Interviewer: The target is a type III secretion system needle protein of the YscE family, from an unclassified Collimonas: MMKINDSVQESMMTPLAQSLMQDHQGILKDRYCHVFEALQIQASANLRQPMSGEECAVNQSALEIAEIAAQVITRFWDRCHVK

The starting design is a 94-residue minibinder: DALEEYLDGFEKLIKFIVLMFFEGSGVEISASEFKKLRDLLREFAEIIDDYDDDDDEEEIERRLRKLKRKIEELAEMFEEKYRKARERERRRRR

Predicted starting complex, target first:
């Protein structure tokens, strides 16, 4: 019977916090911020089109979520690498 | 440490936000549900600011664990809605 090695699976799953602590050049931090920038761009593009009030509220909330998420990533990274 | 554990829960939420918004899923997530997510993230950002004060480490850890559970519950709800939306779409198209 063939078993999936839990140790291998666990070692391939790097927690975000650990990854950011090891991200001395800020490459991973910048990558996450880029994802949230892409979300902001998409939500802004959506808001330039006719939409329902519900859809408008969703896209407005997505803009705020992306901004806050980028802040969280950046603040944690700064805490690990900057005074 | 509790801050590290919270960020791992946050990673799950990031993945579901990306999946729901960029995959063109047609997921039925209400504005109020997105506002809940926004508020949870805002609270986390506030806790990060408070974490360095050293006022009451046990209270901050309790806040973080409670917040982590709320984030994970919300992520599970979003995943279930995503699964249902895809299943519903397949049935209507077949």
């Amino acid at each position: 019977m063939m078993k999936i090695n839990d140790s291998v699976q666990e070692s391939m799953m790097t927690p975000l916090a650990q990854s950011l602590m090891q991200d001395h050049q800020g490459i991973l931090k910048d990558r996450y911020c880029h994802v949230f920038e892409a979300l902001q761009i998409q939500a802004s593009a959506n808001l330039r089109q006719p939409m329902s009030g519900e859809e408008c509220a969703v896209n407005q909330s997505a803009l705020e979520i992306a901004e806050i998420a980028a802040q969280v990533i950046t603040r944690f990274w700064d805490r690990c690498h900057v005074k | 440490d509790a801050l590290e554990e919270y960020l791992d829960g946050f990673e799950k939420l990031i993945k579901f936000i990306v999946l729901m918004f960029f995959e063109g899923s047609g997921v039925e997530i209400s504005a109020s549900e997105f506002k809940k997510l926004r508020d949870l993230l805002r609270e986390f950002a506030e806790i990060i600011d408070d974490y360095d004060d050293d006022d009451d480490e046990e209270e901050i850890e309790r806040r973080l664990r409670k917040l982590k559970r709320k984030i994970e519950e919300l992520a599970e709800m979003f995943e279930e809605k995503y699964r249902k939306a895809r299943e519903r779409e397949r049935r209507r198209r077949r």

How does it sit on the target?

Designer: All structures and outcomes here are predictions, with no affinity measurements behind them. On binder helix 1, L7, F10 and I14 cover a hydrophobic surface that includes the target's A17, F36, V72 and F76, while D8 and E11 hydrogen-bond to the backbone of target L16. In the following loop, binder F21 and F22 rest against target L39 and Q42. Helix 2 runs along target I65, I68 and V72, with salt bridges to target E64, R75 and R79.

Interviewer: Would ordering F10M/E11Q/L37E be expected to give me a better binder?

Designer: No, a worse one is predicted, and its placement is too uncertain to describe new contacts. The design gives up the aromatic ring facing target A69, V72 and I73, neutralizes the glutamate beside target L16, and puts a charge where leucine meets target I65. Losing hydrophobic fit is a plausible cause.

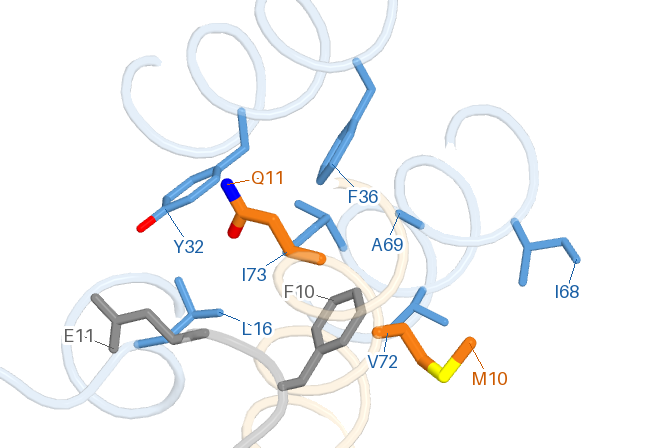
E11Q and F10M laid onto the earlier pose near target L16, A69, V72 and I73, with old side chains gray, new ones orange and target residues blue. Only one of the repeated predictions is pictured each time, with dashes for its possible hydrogen bonds; the text follows the consensus of the predictions, so the two can differ.

Interviewer: What's the predicted binding outcome of A45L/I48L?

Designer: A large improvement. On helix 2, A45 hardly reaches target V72, whereas leucine lies against target Q71, V72 and R75. Position 48 meets target R75 either way. Filling the space at 45 with nonpolar bulk looks the likelier reason, although the changes aren't separated. This becomes the parent sequence, on which further changes are made.

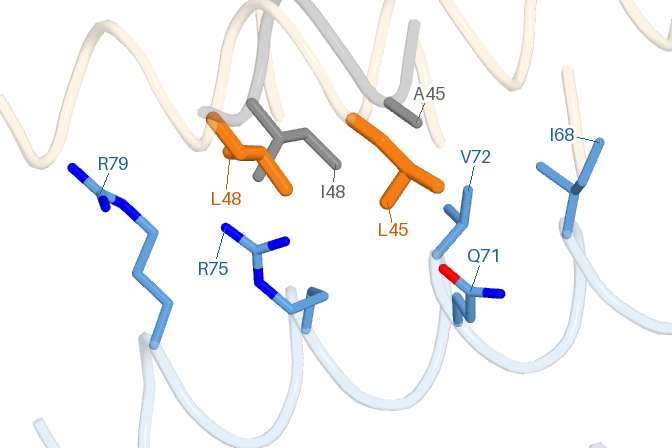
A45L and I48L beside target Q71, V72 and R75.

Interviewer: Would E11G/V27I disrupt binding in the model?

Designer: No, it enhances predicted binding, and both changes carry forward. Glycine gives up E11's hydrogen bond and most of its contact with target L16, but binder D8 gains a hydrogen bond to the backbone of target A17. Loop position 27 has no lasting target contact before or after. Removing the side chain at 11 may let helix 1 settle more favorably.

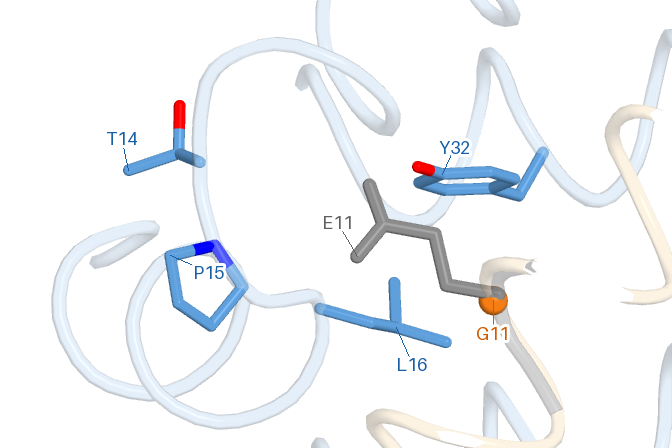
E11G near target T14, P15, L16 and Y32.

Interviewer: Is the target predicted to be bound less tightly after G11Q/F21L?

Designer: Yes, less tightly. Glutamine hydrogen-bonds to the backbone of target T14 and L16, but binder D8 loses its hold on target P15, L16 and A17. Leucine at 21 keeps the ring's partners, target L39 and A62. The new hydrogen bonds may displace more useful ones, though the loop change could also contribute.

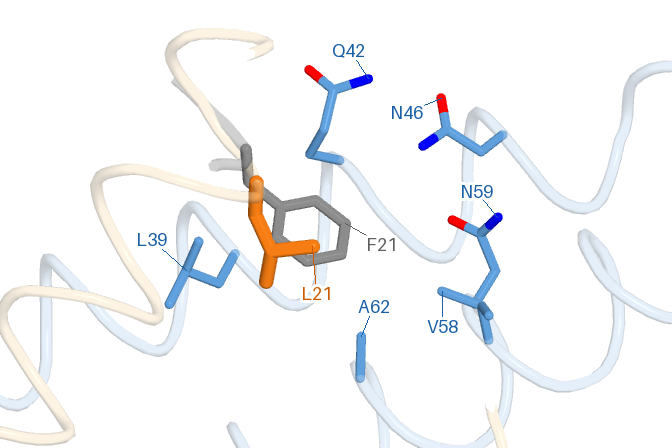
F21L among target L39, Q42 and A62.

Interviewer: Should I expect a better binder from ordering K15R/F22N/Y51A?

Designer: No, a worse one is predicted. Asparagine loses F22's contacts with target A38, L39 and Q42. Arginine only grazes target M12 and M13, where lysine lies against target V8 and M12, and alanine at 51 scarcely reaches target R79. Every changed site sheds packing, so the cost may be shared.

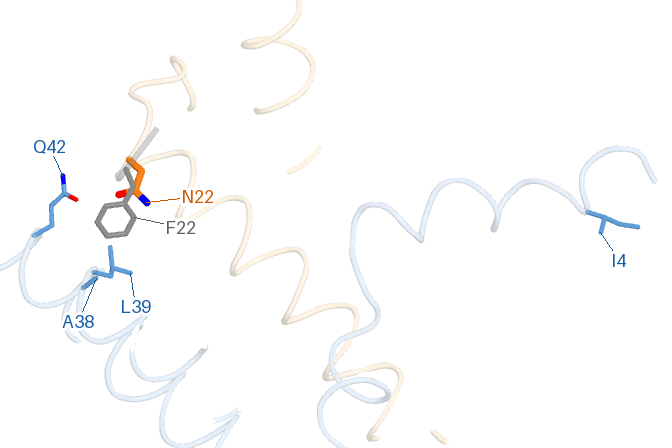
F22N beside target A38, L39 and Q42.

Interviewer: What's the computed outcome of L7S/F10I?

Designer: A large reduction in predicted binding. Serine keeps target F76 but loses target A17. Isoleucine just brushes target V72, whereas F10 spans target A69, V72 and I73. Binder D8 also loses its backbone hydrogen bonds. This surface seems to need larger hydrophobic side chains, and serine is also a poorer helix former than leucine.

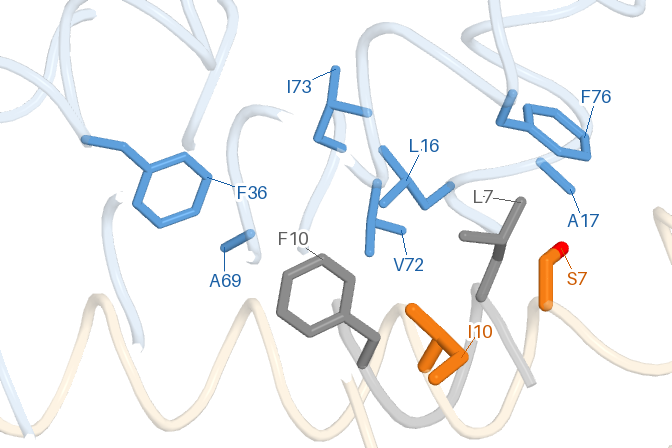
L7S and F10I facing target A17, A69, V72, I73 and F76.

Interviewer: Would K35R/F44Y be expected to disrupt binding?

Designer: No, modelled binding improves, and both join the parent sequence. Position 35 stays on the fringe near target S61, and tyrosine meets target V72 as phenylalanine does. Elsewhere, binder L3 gains target R79, E4 gains target F76, and F10 shifts from target V72 to F36, while D52 loses a salt bridge. These contacts don't clearly explain the gain.

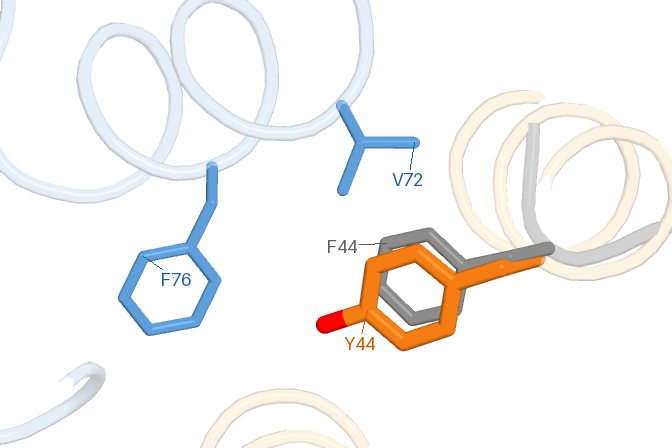
F44Y next to target V72 and F76.

Interviewer: Will the modelled target be held less tightly after M20I/K84E?

Designer: Yes, far less tightly, by prediction. Isoleucine loses methionine's faint contact with target V58, and position 84, on helix 3, has no regular target contact in either form. The contacts don't account for so large a drop; effects on the binder's own fold or charge are possible.

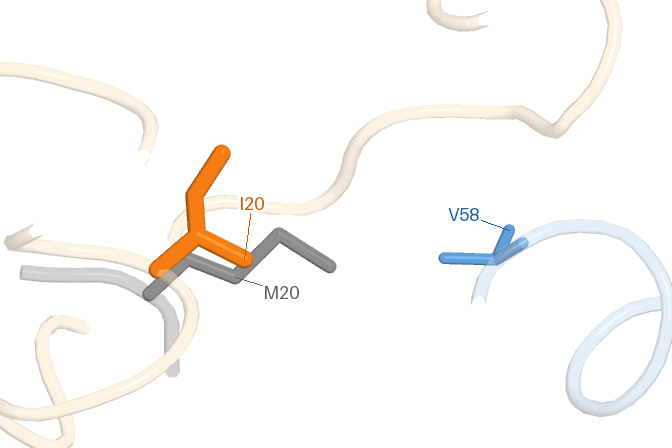
M20I near target V58.

Interviewer: Would ordering F21M/L37V get me a better predicted binder?

Designer: No, it comes out worse. Methionine keeps target L39 but loses the ring's contact with target A62, and binder I17 comes away from target L39. Valine still reaches target I65, although it is shorter than leucine and less suited to a helix. Either change could be responsible.

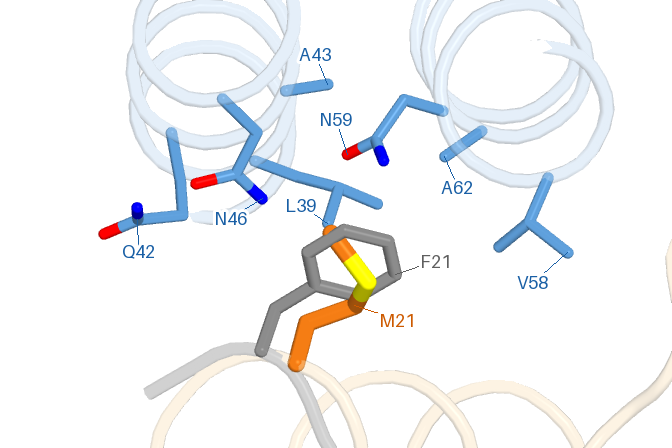
F21M among target L39, Q42 and A62.

Interviewer: What does F22N/E28G do to predicted binding?

Designer: It reduces it. Asparagine again leaves target A38, L39 and Q42, now only skimming target M2. Loop position 28 has no consistent partner on the target either way. The repeat suggests that a small polar side chain can't replace the ring at 22, though glycine may also loosen the loop.

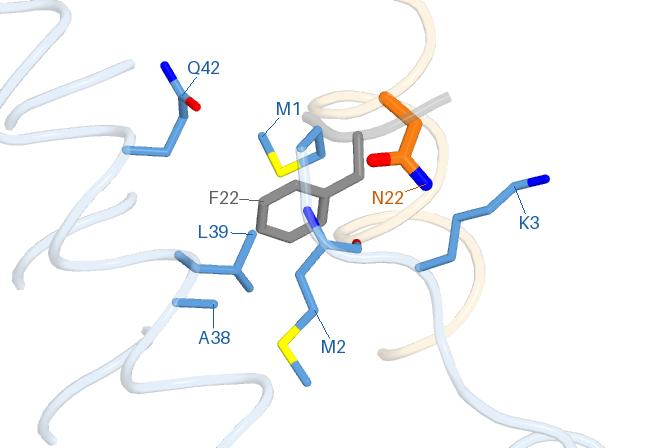
F22N with target M2, A38, L39 and Q42.

Interviewer: Would S30F/L41A disrupt modelled binding?

Designer: Yes, severe disruption is predicted. L41 sits against target A69 and V72, while alanine reaches only target I68. Phenylalanine at 30 stays as marginal near target V58 as serine. The likely cost is a hollow in the middle of the interface, which extra bulk at the edge doesn't repay.

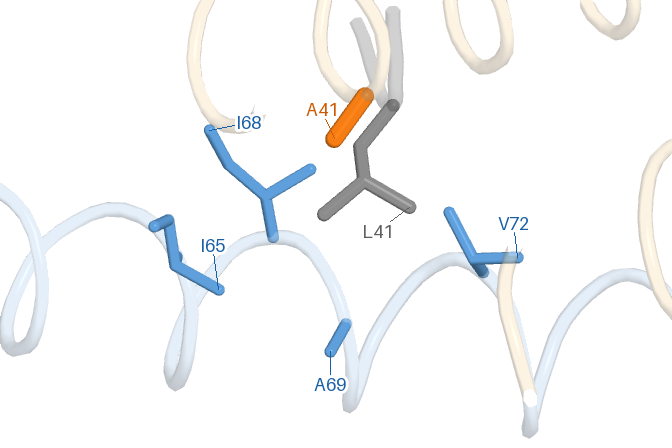
L41A facing target I65, I68, A69 and V72.

Interviewer: Should I expect the target to be bound less tightly after V18Y/F22Y?

Designer: Yes, less tightly in the model. Y18 loses valine's contact with target V8. Y22 hydrogen-bonds to the backbone of target A38 and L39 but gives up packing against target L39 and Q42. The added polar contacts apparently don't compensate for the lost fit.

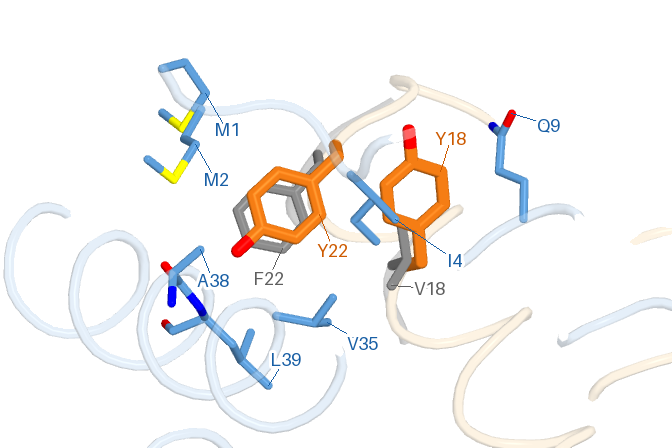
F22Y and V18Y near target V35, A38 and L39.

Interviewer: Would ordering L3E/D8E/F21P be predicted to give me a better binder than I have now?

Designer: Yes, a better one is predicted, and all three enter the parent sequence. At 3, glutamate keeps leucine's contact with target R79, adds a salt bridge to it and meets target F76. E8 retains aspartate's backbone hydrogen bonds and now lies against target A17 too. Proline keeps target L39 and trades target A62 for Q42, while its backbone hydrogen-bonds to target N46. Since leucine and methionine at 21 appear in poorer designs, proline may offer a useful loop shape, but its share isn't isolated.

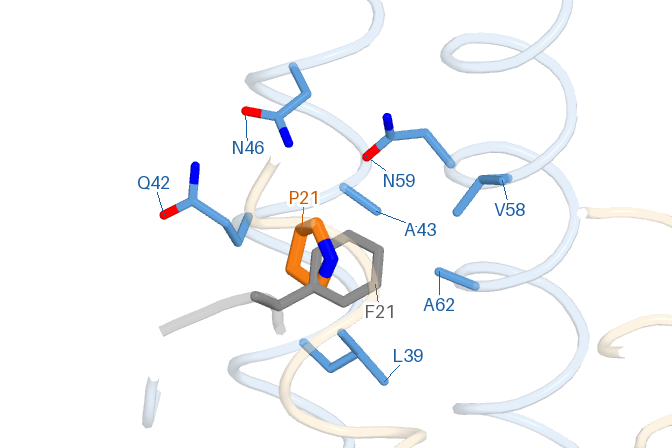
F21P beside target L39, Q42, N46 and A62.

Interviewer: What's the modelled binding outcome of E8D/K15R?

Designer: No meaningful shift, so the parent sequence stays. Aspartate gives up packing against target A17 but keeps the hydrogen bonds to the target's L16 and A17 backbone. Arginine adds only a glancing contact with target M12. Either acid seems adequate at 8, which points to positions 3 or 21 for the previous gain.

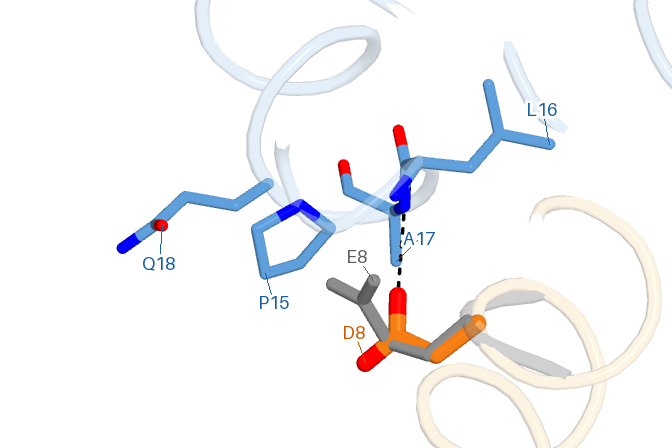
E8D near target P15, L16 and A17.

Interviewer: Is E3I/F22N predicted to disrupt binding?

Designer: Yes, greatly. Isoleucine keeps target F76 but loses both the packing and the salt bridge with target R79. Asparagine retains little of F22's contact with target Q42, and binder E8 loses its hydrogen bond to target L16. The charge pair probably matters, but F22N appears in other poorer designs too.

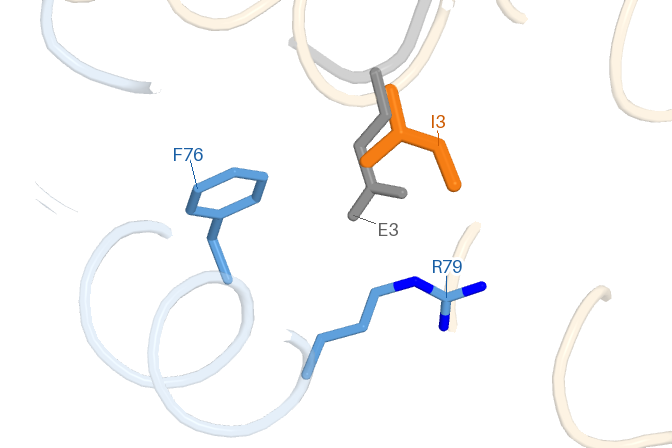
E3I beside target F76 and R79.

Interviewer: Will computed binding be less tight after F34E/Y82F?

Designer: Yes, less tight. F34 lies against target I65, whereas glutamate turns to target S61 and hydrogen-bonds there. Binder A31 loses its hold on target E54 and A57, and position 82 has no stable target contact as either residue. A hydrogen bond seems a poor exchange for covering this hydrophobic spot.

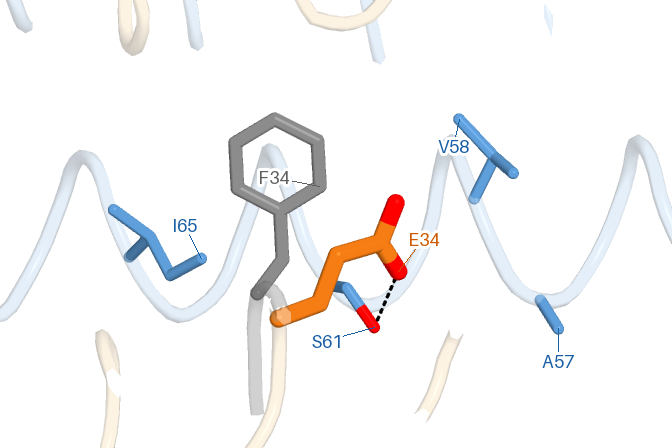
F34E near target A57, V58, S61 and I65.

Interviewer: Going by the predictions, would ordering L7Y/Y51E give me a better binder?

Designer: No, a worse one. Tyrosine keeps leucine's partners, target L16, A17 and F76, and adds packing and a backbone hydrogen bond at target V72. E51 turns a slight contact with target R79 into a salt bridge. However, binder E3 loses packing against that arginine, and E8 loses its bond to target L16. The new side chains may crowd or compete with established ones.

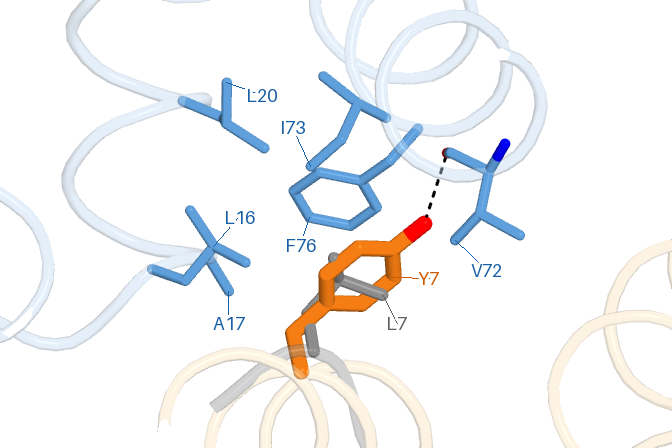
L7Y among target L16, A17, V72 and F76.

Interviewer: What binding outcome is expected for E23N/L48F?

Designer: No real change is predicted. Asparagine removes a negative charge close to target E55, but also the contact with it. Phenylalanine keeps target R79 and loses target R75, while binder D52 loses a salt bridge and D53 gains one. These trades may cancel, and neither change is kept.

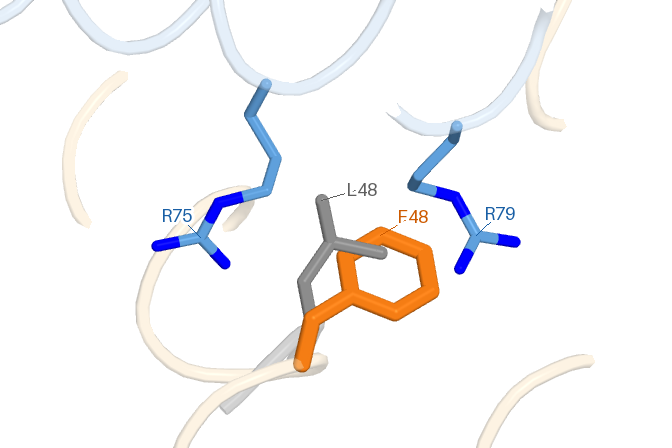
L48F beside target R75 and R79.

Interviewer: Would S25V/R42Q disrupt predicted binding?

Designer: No, it looks undisturbed. Valine gives loop position 25 a contact with target E54 that serine lacks, while glutamine loses most of arginine's contact with target I68. Either the effects offset or both are small, and the parent sequence stands.

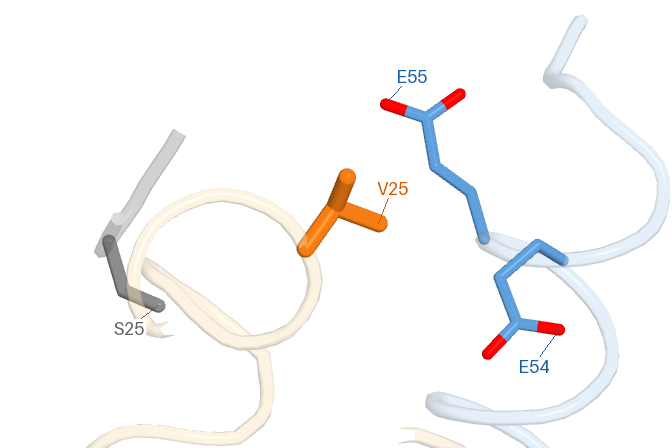
S25V near target E54 and E55, with the old binder laid onto the new pose.

Interviewer: Which design comes out best overall?

Designer: The one carrying L3E/D8E/E11G/F21P/V27I/K35R/F44Y/A45L/I48L. It has a confidently modelled interface and is predicted to bind far better than the start: DAEEEYLEGFGKLIKFIVLMPFEGSGIEISASEFRKLRDLLREYLEILDDYDDDDDEEEIERRLRKLKRKIEELAEMFEEKYRKARERERRRRR

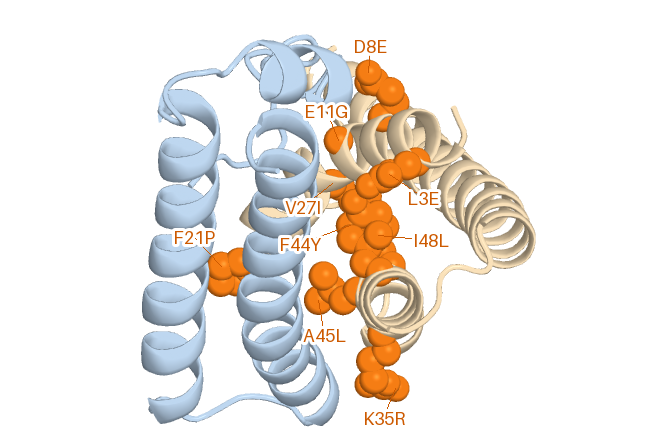
The whole final complex, with the target pale blue, the binder pale orange and side chains that differ from the start as orange spheres.

Interviewer: What does this target want from a binder?

Designer: The predictions favor a well-filled hydrophobic center, with binder L7, F10, L41 and L45 covering the target surface around A69, V72 and F76. Binder Y44 and L48 sit alongside, F34 covers target I65, and the loop does best with P21 and F22 near target L39 and Q42.

At the edges, they favor acids on the binder: E3 by target R79, D49 and D52 by target R75, and either acid at 8 for the backbone of target L16 and A17, with glycine at 11 apparently leaving room.

They disfavor designs that shrink the central side chains, put polar groups at binder 22 or 34, or gain hydrogen bonds at the expense of those from position 8. Because the changes come in groups, each single-position preference remains an inference.